User: The target is an MmcQ/YjbR family DNA-binding protein from a Flavobacteriales bacterium: MSDCNYKMLSSNEIGNVLYCKEYQEMIIGVGTFILKFKDEQPKIFLKALLGTKDEYDLKKNHLVEKVFLKTPVKNMMLALSWEELNLSIDLLQVAFLNLEVSEILAVKI

The starting nanobody, numbered sequentially along its chain, is: QLQLQESGPGLVKPSETLSLTCTVSGGSEINSYYRWGWIRQPPGKGLEWIGHINYRGVAKYEPSLENRVTISVDTSKNQFSLKLSSVTAADTAVYYCARLQVVPFSLHRGQGTLVTVSS

Predicted structure:
């Protein structure tokens, strides 16, 4: 049985993203949490991060202690500082761009 | 309507620095939803990525170019830039600036500008 060969798609101060093509599984390490996502789940998570940032950008100063995001686990939320939110967005955007580079370059001019 | 306009010298001497600016207009601002990048196409060859940058100034570069390339962003002017040092004839290409979005996936690029490296 072949093992999944994880590739690191992204890394920054808050964590890293590993990807297994064979199982189409993305492992996202953020602070003290490990999130395992399949299929479209990681993009849904990125949309949630961006939406949360928009909400707080419209309301006030970025010095709020924590922003809160729902998780798939009932009664559990992620509490991120403003910096952690921005680092998480960047971590995922870079990961997806690295994952899709060959498709980006194949786009007709 | 989003508009991406490349500007800069079309002729650069070998060993010098290629410098281009992309001006973003038409209602799209440099913000957290996008990364902003540079692509080039050498004559008779395919497209290749140079790199991309987020609105906070955090860049990622193609590894083979990393030691010669700098991408910068100026959010107050709605512009981002490319500097490629120590150019040779191999750097002759049409250079495109681009807006990159991941969710949903999209790429919008400018019309491109030819940069020729020649004595």
């Amino acid at each position: 049985m072949s093992d999944c060969n994880y590739k690191m798609l992204s890394s920054n101060e808050i964590g890293n993203v590993l990807y297994c093509k064979e199982y189409q599984e993305m492992i996202i390490g953020v602070g003290t949490f490990i999130l395992k996502f399949k299929d479209e789940q990681p993009k849904i998570f990125l949309k949630a991060l961006l939406g949360t940032k928009d909400e707080y950008d419209l309301k006030k100063n970025h010095l709020v202690e924590k922003v809160f995001l729902k998780t798939p686990v009932k009664n559990m939320m992620l509490a991120l500082s403003w910096e952690e939110l921005n680092l998480s967005i960047d971590l995922l955007q870079v990961a997806f761009l690295n994952l899709e580079v060959s498709e980006i370059l194949a786009v007709k001019i | 309507q989003l508009q991406l306009q490349e500007s800069g010298p079309g002729l650069v001497k070998p060993s010098e620095t290629l410098s281009l600016t992309c001006t973003v207009s038409g209602g799209s601002e440099i913000n957290s939803y996008y990364r902003w990048g540079w692509i080039r196409q050498p004559p008779g060859k395919g497209l290749e990525w140079i790199g991309h940058i987020n609105y906070r100034g955090v860049a990622k570069y193609e590894p083979s170019l990393e030691n010669r390339v700098t991408i910068s962003v100026d959010t107050s002017k709605n512009q981002f830039s490319l500097k490629l040092s120590s150019v040779t004839a191999a750097d002759t290409a049409v250079y495109y600036c681009a807006r990159l979005q991941v969710v949903p996936f999209s790429l919008h690029r400018g019309q491109g500008t030819l940069v020729t490296v020649s004595s």

Reply: All the structures and binding effects that follow come from computation rather than measurement.

User: What do S32N and N54Y do to the nanobody?

Reply: This mutant ranks far worse than the start. In CDR1, Ser32 rests against target Lys53 and makes a backbone hydrogen bond to Gln93, while Asn54 in CDR2 hydrogen-bonds to target Asp90. Larger side chains may crowd these polar contacts, but the mutant has no reliable placement to confirm it.

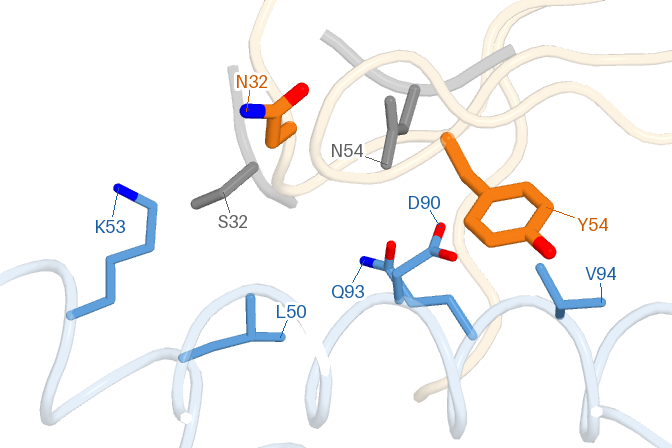
S32N and N54Y are overlaid on the parent pose near target Lys53, Asp90 and Gln93, with old side chains gray, new ones orange and target residues blue. The close-ups each come from a single predicted structure, whose polar contacts are dashed; some don't hold up in repeat predictions, and the text doesn't count them.

User: What about L100I and F105L in CDR3?

Reply: They are predicted to diminish binding sharply. Leu100 lies against target Leu97, and Phe105 against target Glu100 and Ile104. Both replacements stay hydrophobic, so shape may be the issue, though the mutant's position is too uncertain to tell.

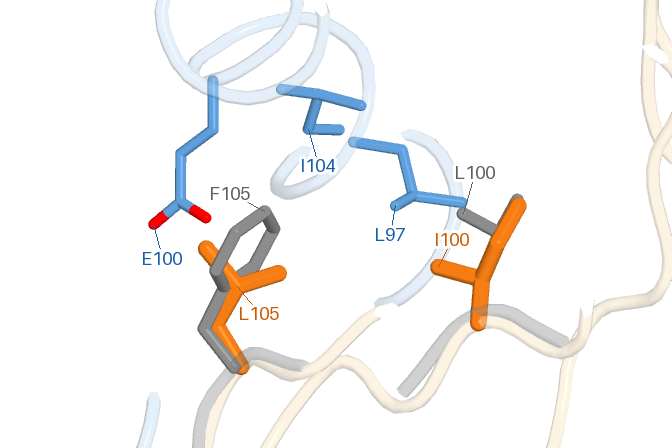
L100I and F105L are overlaid on the parent pose beside target Leu97, Glu100 and Ile104.

User: And Y33G with Y55Q?

Reply: The pair ranks far worse, with no dependable binding mode. Tyr33 in CDR1 covers target Leu50 and hydrogen-bonds to Asp54; Tyr55 in CDR2 hydrogen-bonds to target Lys53 and Asn86. Removing both rings probably costs surface contact and well-positioned hydroxyls.

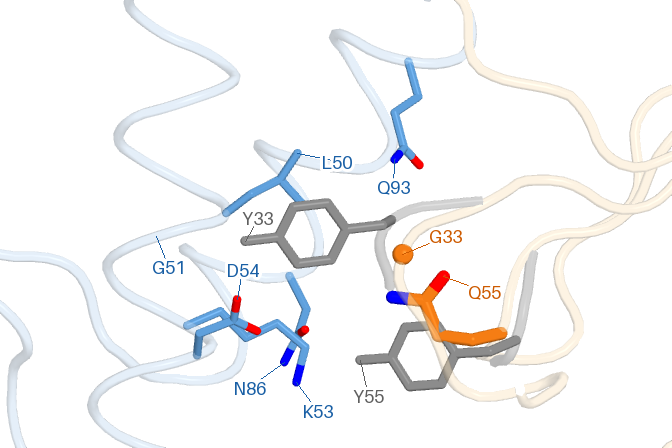
Y33G and Y55Q are overlaid on the parent pose near target Leu50, Lys53, Asp54 and Asn86.

User: How do S32G and Y55W fare?

Reply: Predicted binding is greatly diminished, and no clear complex emerges. Both original residues meet target Lys53. Glycine may loosen CDR1, while tryptophan is bulkier than tyrosine and lacks its hydroxyl.

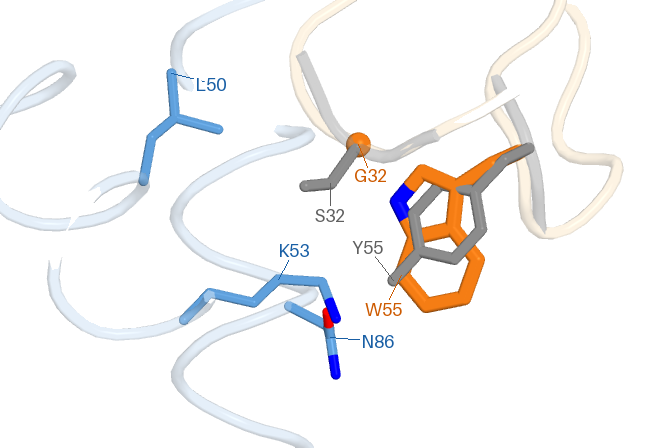
S32G and Y55W are overlaid on the parent pose by target Leu50, Lys53 and Asn86.

User: What happens with Y55I and V103A?

Reply: The mutant ranks far worse and cannot be placed reliably. Isoleucine cannot make Tyr55's side-chain hydrogen bonds, and alanine would fill less of the space that CDR3's Val103 occupies against target Lys43, Leu46 and Lys47.

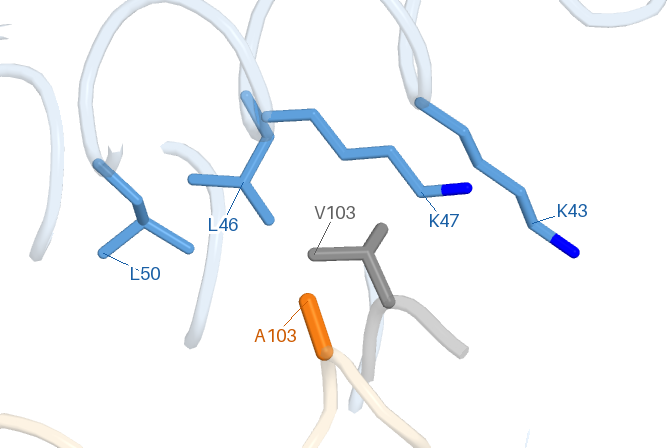
V103A is shown with target Lys43, Leu46 and Lys47.

User: What of R35K and K60L?

Reply: These are predicted to diminish binding heavily, leaving the orientation unresolved. Arg35 in CDR1 forms a salt bridge with target Asp90 and touches Val94 and Leu97; Lys60 in CDR2 also meets target Val94. Lysine at 35 keeps the charge but shortens the reach, and leucine at 60 adds branching. Either could disturb the fit.

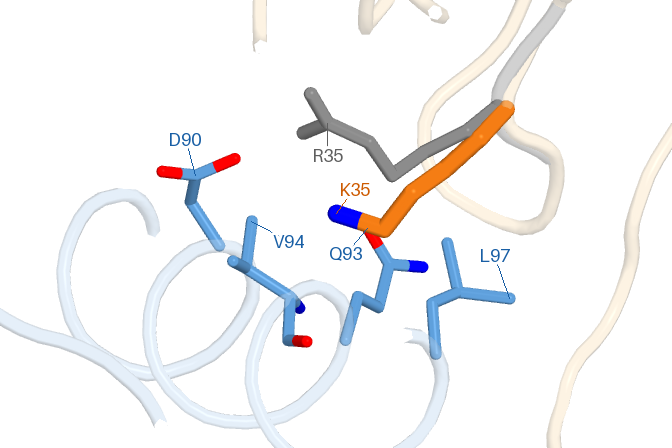
R35K is overlaid on the parent pose near target Asp90, Val94 and Leu97.

User: And S32R with F105R?

Reply: That ranks far worse than the start, with no trustworthy pose. Arg32 would bring positive charge close to target Lys53, and Arg105 would put a charged group by hydrophobic target Ile104. Both are plausible penalties.

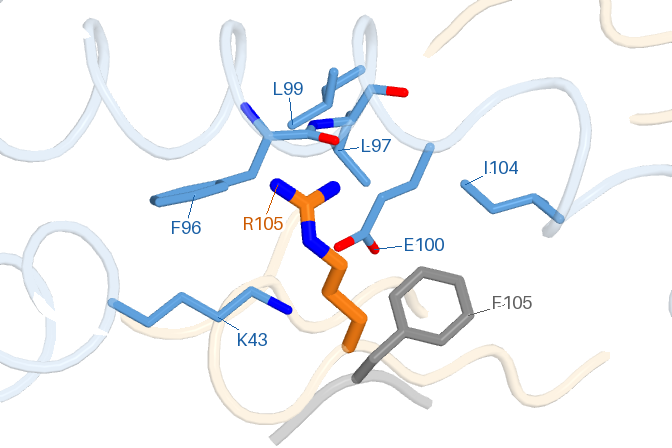
F105R is overlaid on the parent pose near target Phe96, Glu100 and Ile104.

User: How about R35N and K60Y?

Reply: This mutant ranks better and becomes the parent sequence. Asn35 gives up the salt bridge to target Asp90, but hydrogen-bonds to Gln93 and still touches Leu97. Binder Arg56 now pairs with Asp90, which may compensate. Tyr60 keeps the contact with target Val94 using a broader side chain, although Tyr55 loses its hydrogen bond to target Lys53. Neither mutation can be credited alone.

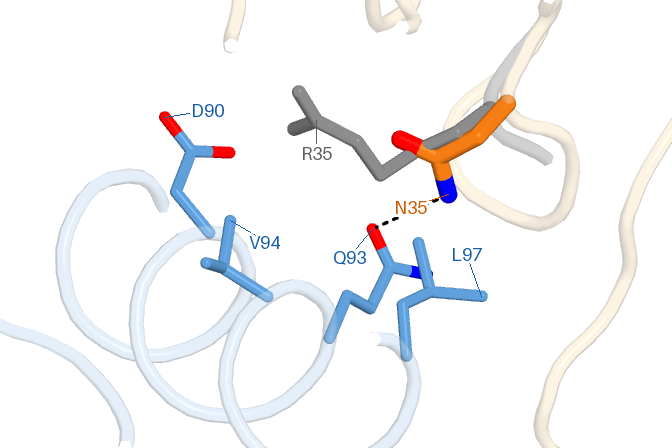
R35N is shown among target Asp90, Gln93 and Leu97.

User: What do R56G and F105H do?

Reply: They rank far worse than the new parent sequence, and the docking becomes uncertain. Glycine removes the CDR2 arginine that bridges to target Glu83 and Asp90, while histidine offers target Ile104 a more polar ring than phenylalanine does.

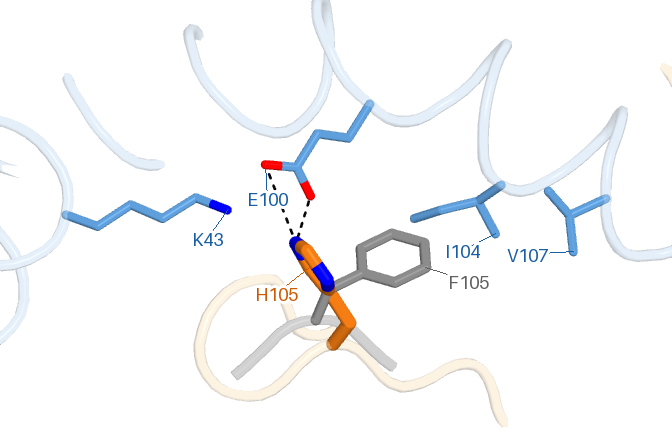
F105H is shown near target Glu100 and Ile104.

User: And N35R with L100V?

Reply: The pair is predicted to boost binding, and both join Tyr60 in the parent sequence. The restored Arg35 regains its salt bridge to target Asp90, and the smaller Val100 still reaches target Leu97. Tyr60 adds contact with target Asn98. Tyr55 recovers its hydrogen bond to target Lys53, but no longer lies against it or bonds to Asn86. The benefit could come from either mutation.

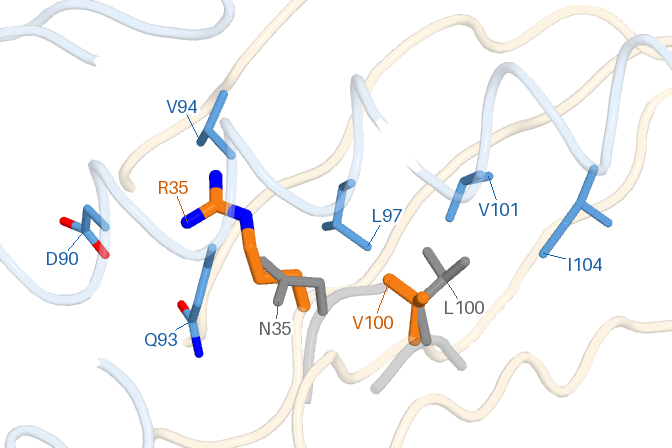
N35R and L100V are shown with target Asp90, Gln93 and Leu97.

User: What comes of Y60V and F105Y?

Reply: The result ranks far worse. Val60 still touches target Val94 but loses the tyrosine's contact and hydrogen bond with Asn98. Tyr105 stays on target Ile104, where an added hydroxyl may be unwelcome. Binder Arg56 also loses its salt bridge to target Asp90.

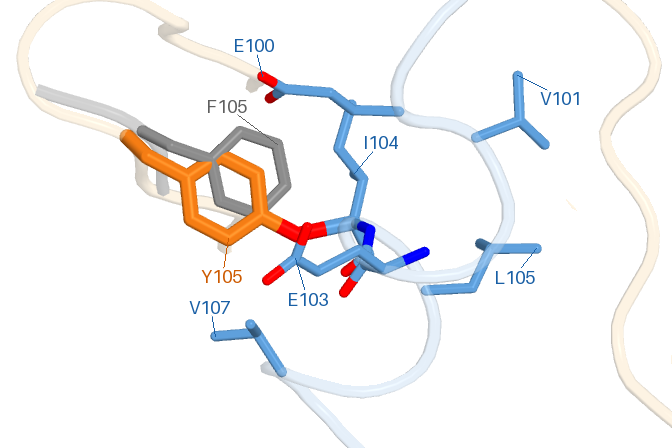
F105Y is shown beside target Glu100, Glu103 and Ile104.

User: How do N54H and R56T compare?

Reply: They are predicted to diminish binding steeply. Asn54 and Arg56 both engage target Asp90, whereas His54 only grazes target Gln93 and Thr56 finds no consistent partner. Losing two interactions with one carboxylate is a likely cost, and Tyr60 also lets go of target Asn98.

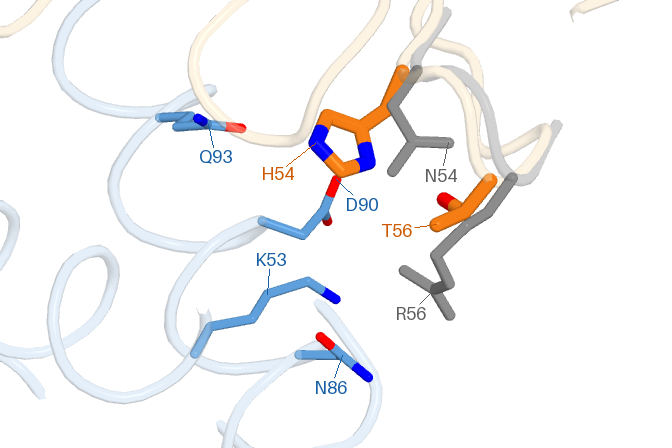
N54H and R56T are shown near target Asn86, Asp90 and Gln93.

User: What about V58A and V102S?

Reply: This mutant ranks worse. Position 58 in CDR2 just brushes target Asp90 either way. Val102 in CDR3 nestles among target Leu46, Phe96 and Leu97, while serine keeps only Phe96, suggesting that this hydrophobic patch prefers a nonpolar partner. Arg56's salt bridge to target Asp90 disappears too.

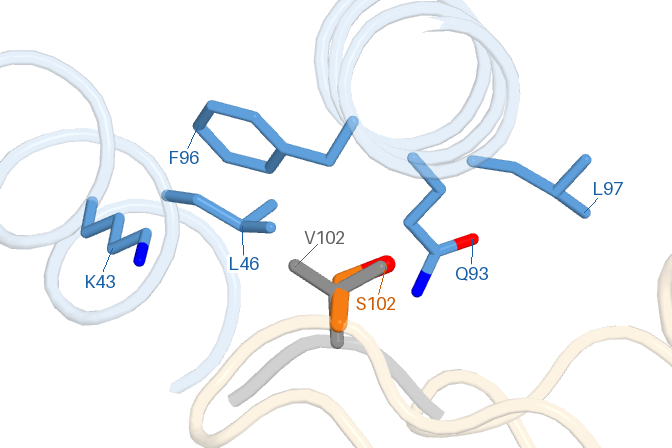
V102S is shown with target Leu46, Phe96 and Leu97.

User: And Y33L with N54H?

Reply: Together they rank far worse, without a reliable pose. Leucine cannot supply Tyr33's hydrogen bond to target Asp54, and histidine may fit beside target Asp90 less well than asparagine.

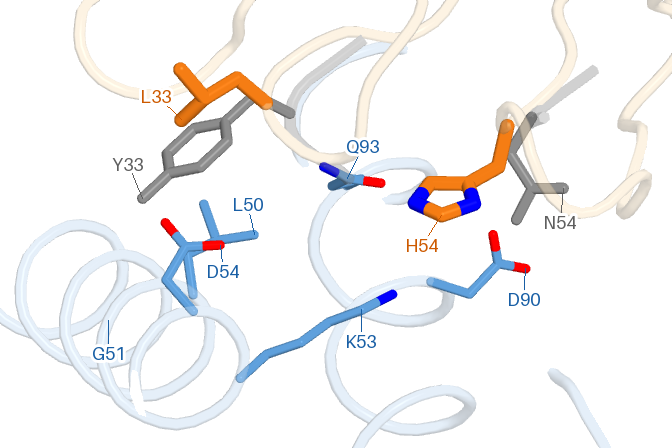
Y33L and N54H are shown near target Leu50, Asp54 and Asp90.

User: What is the effect of E29I and F105L?

Reply: They are predicted to boost binding, and both enter the parent sequence. Position 29 in CDR1 has no lasting target contact before or after. Leu105 keeps target Ile104 and adds Glu103, and framework Arg109 reaches target Ile109, though Arg35 loses target Asp90 and Gln93. F105L ranks far worse alongside L100I in the starting sequence, so the accompanying residues seem to matter; the contacts do not settle why.

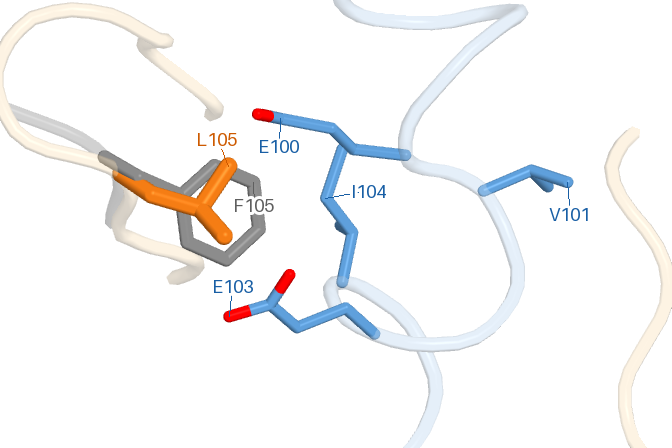
F105L is shown beside target Glu103 and Ile104.

User: How about Y33Q and L107M?

Reply: The ranking is about the same, so the parent sequence stays. Gln33 only skims target Leu50, Asp54 and Gln93, losing the tyrosine's hydrogen bond. Met107 in CDR3 meets target Ile104 as leucine does, and Arg35 gains contact with target Leu97. It is unclear from these contacts why the pair is tolerated.

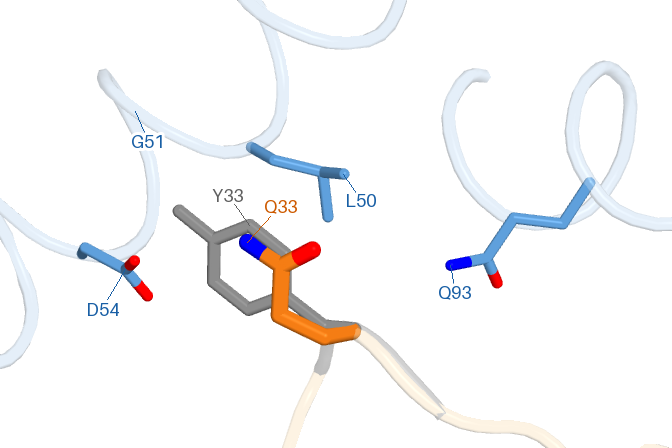
Y33Q is shown with target Leu50, Asp54 and Gln93.

User: What do H52Y and Y55Q do?

Reply: They rank far worse. Tyr52 in CDR2 keeps histidine's contact with target Leu97, but Gln55 loses the hydrogen bond to target Lys53. New salt bridges from Arg35 and Arg56 to target Asp90 and Glu83, respectively, do not rescue the mutant. The cost may lie in extra bulk at 52 or the missing tyrosine at 55.

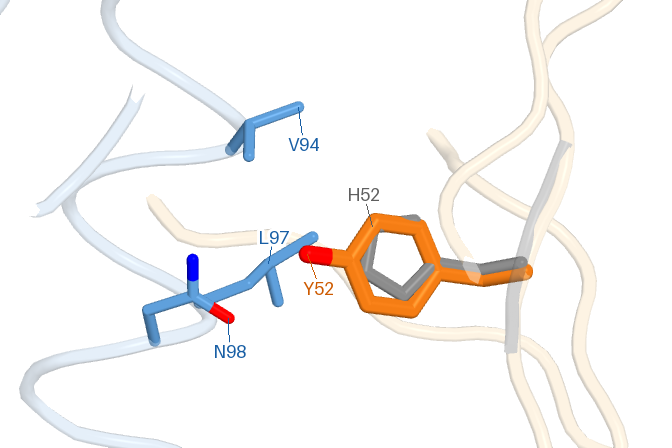
H52Y is shown near target Val94, Leu97 and Asn98.

User: And V100I with L107V?

Reply: Predicted binding is essentially unchanged, and neither mutation is kept. Ile100 still meets target Leu97, while binder Val107 retains target Ile104 and adds the target's own Val107. These modest hydrophobic swaps appear to fit comparably.

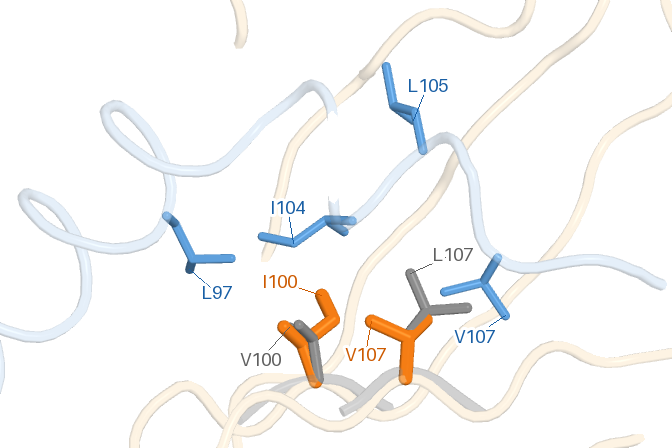
V100I and L107V are shown with target Leu97, Ile104 and Val107.

User: Which design ranks best overall, and what does this target want?

Reply: The best carries E29I, K60Y, L100V and F105L, and ranks far better than the start, with a confidently modelled interface: QLQLQESGPGLVKPSETLSLTCTVSGGSIINSYYRWGWIRQPPGKGLEWIGHINYRGVAYYEPSLENRVTISVDTSKNQFSLKLSSVTAADTAVYYCARVQVVPLSLHRGQGTLVTVSS

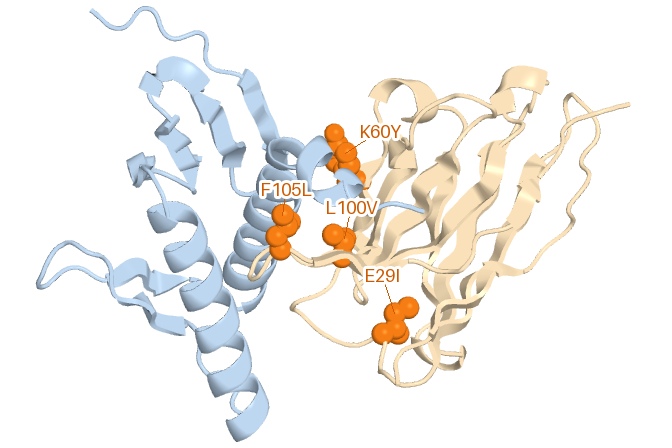
The whole final complex shows the target in pale blue and the binder in pale orange, with side chains that differ from the start as orange spheres.

The predictions favor nonpolar CDR3 side chains along the target's helices: Val100 on target Leu97, Val102 on Phe96 and Leu97, Val103 by Leu46, and Leu105 and Leu107 on Ile104. Framework Trp49 extends this surface over target Val101 and Leu105.

They also favor specific polar partners: a small Ser32 and a hydrogen-bonding Tyr55 at target Lys53, Asn54 and Arg56 at target Asp90, and Tyr60 spanning target Val94 and Asn98. Binder Tyr33 appears replaceable in at least one setting, and the best design does without Arg35's salt bridge.

Because the mutations come in pairs, individual preferences remain inferences. With that limit, the predictions argue against enlarging binder positions 32 or 54, replacing Tyr55 or Arg56, shrinking Val102 or Val103, and putting polar or charged groups at binder position 105.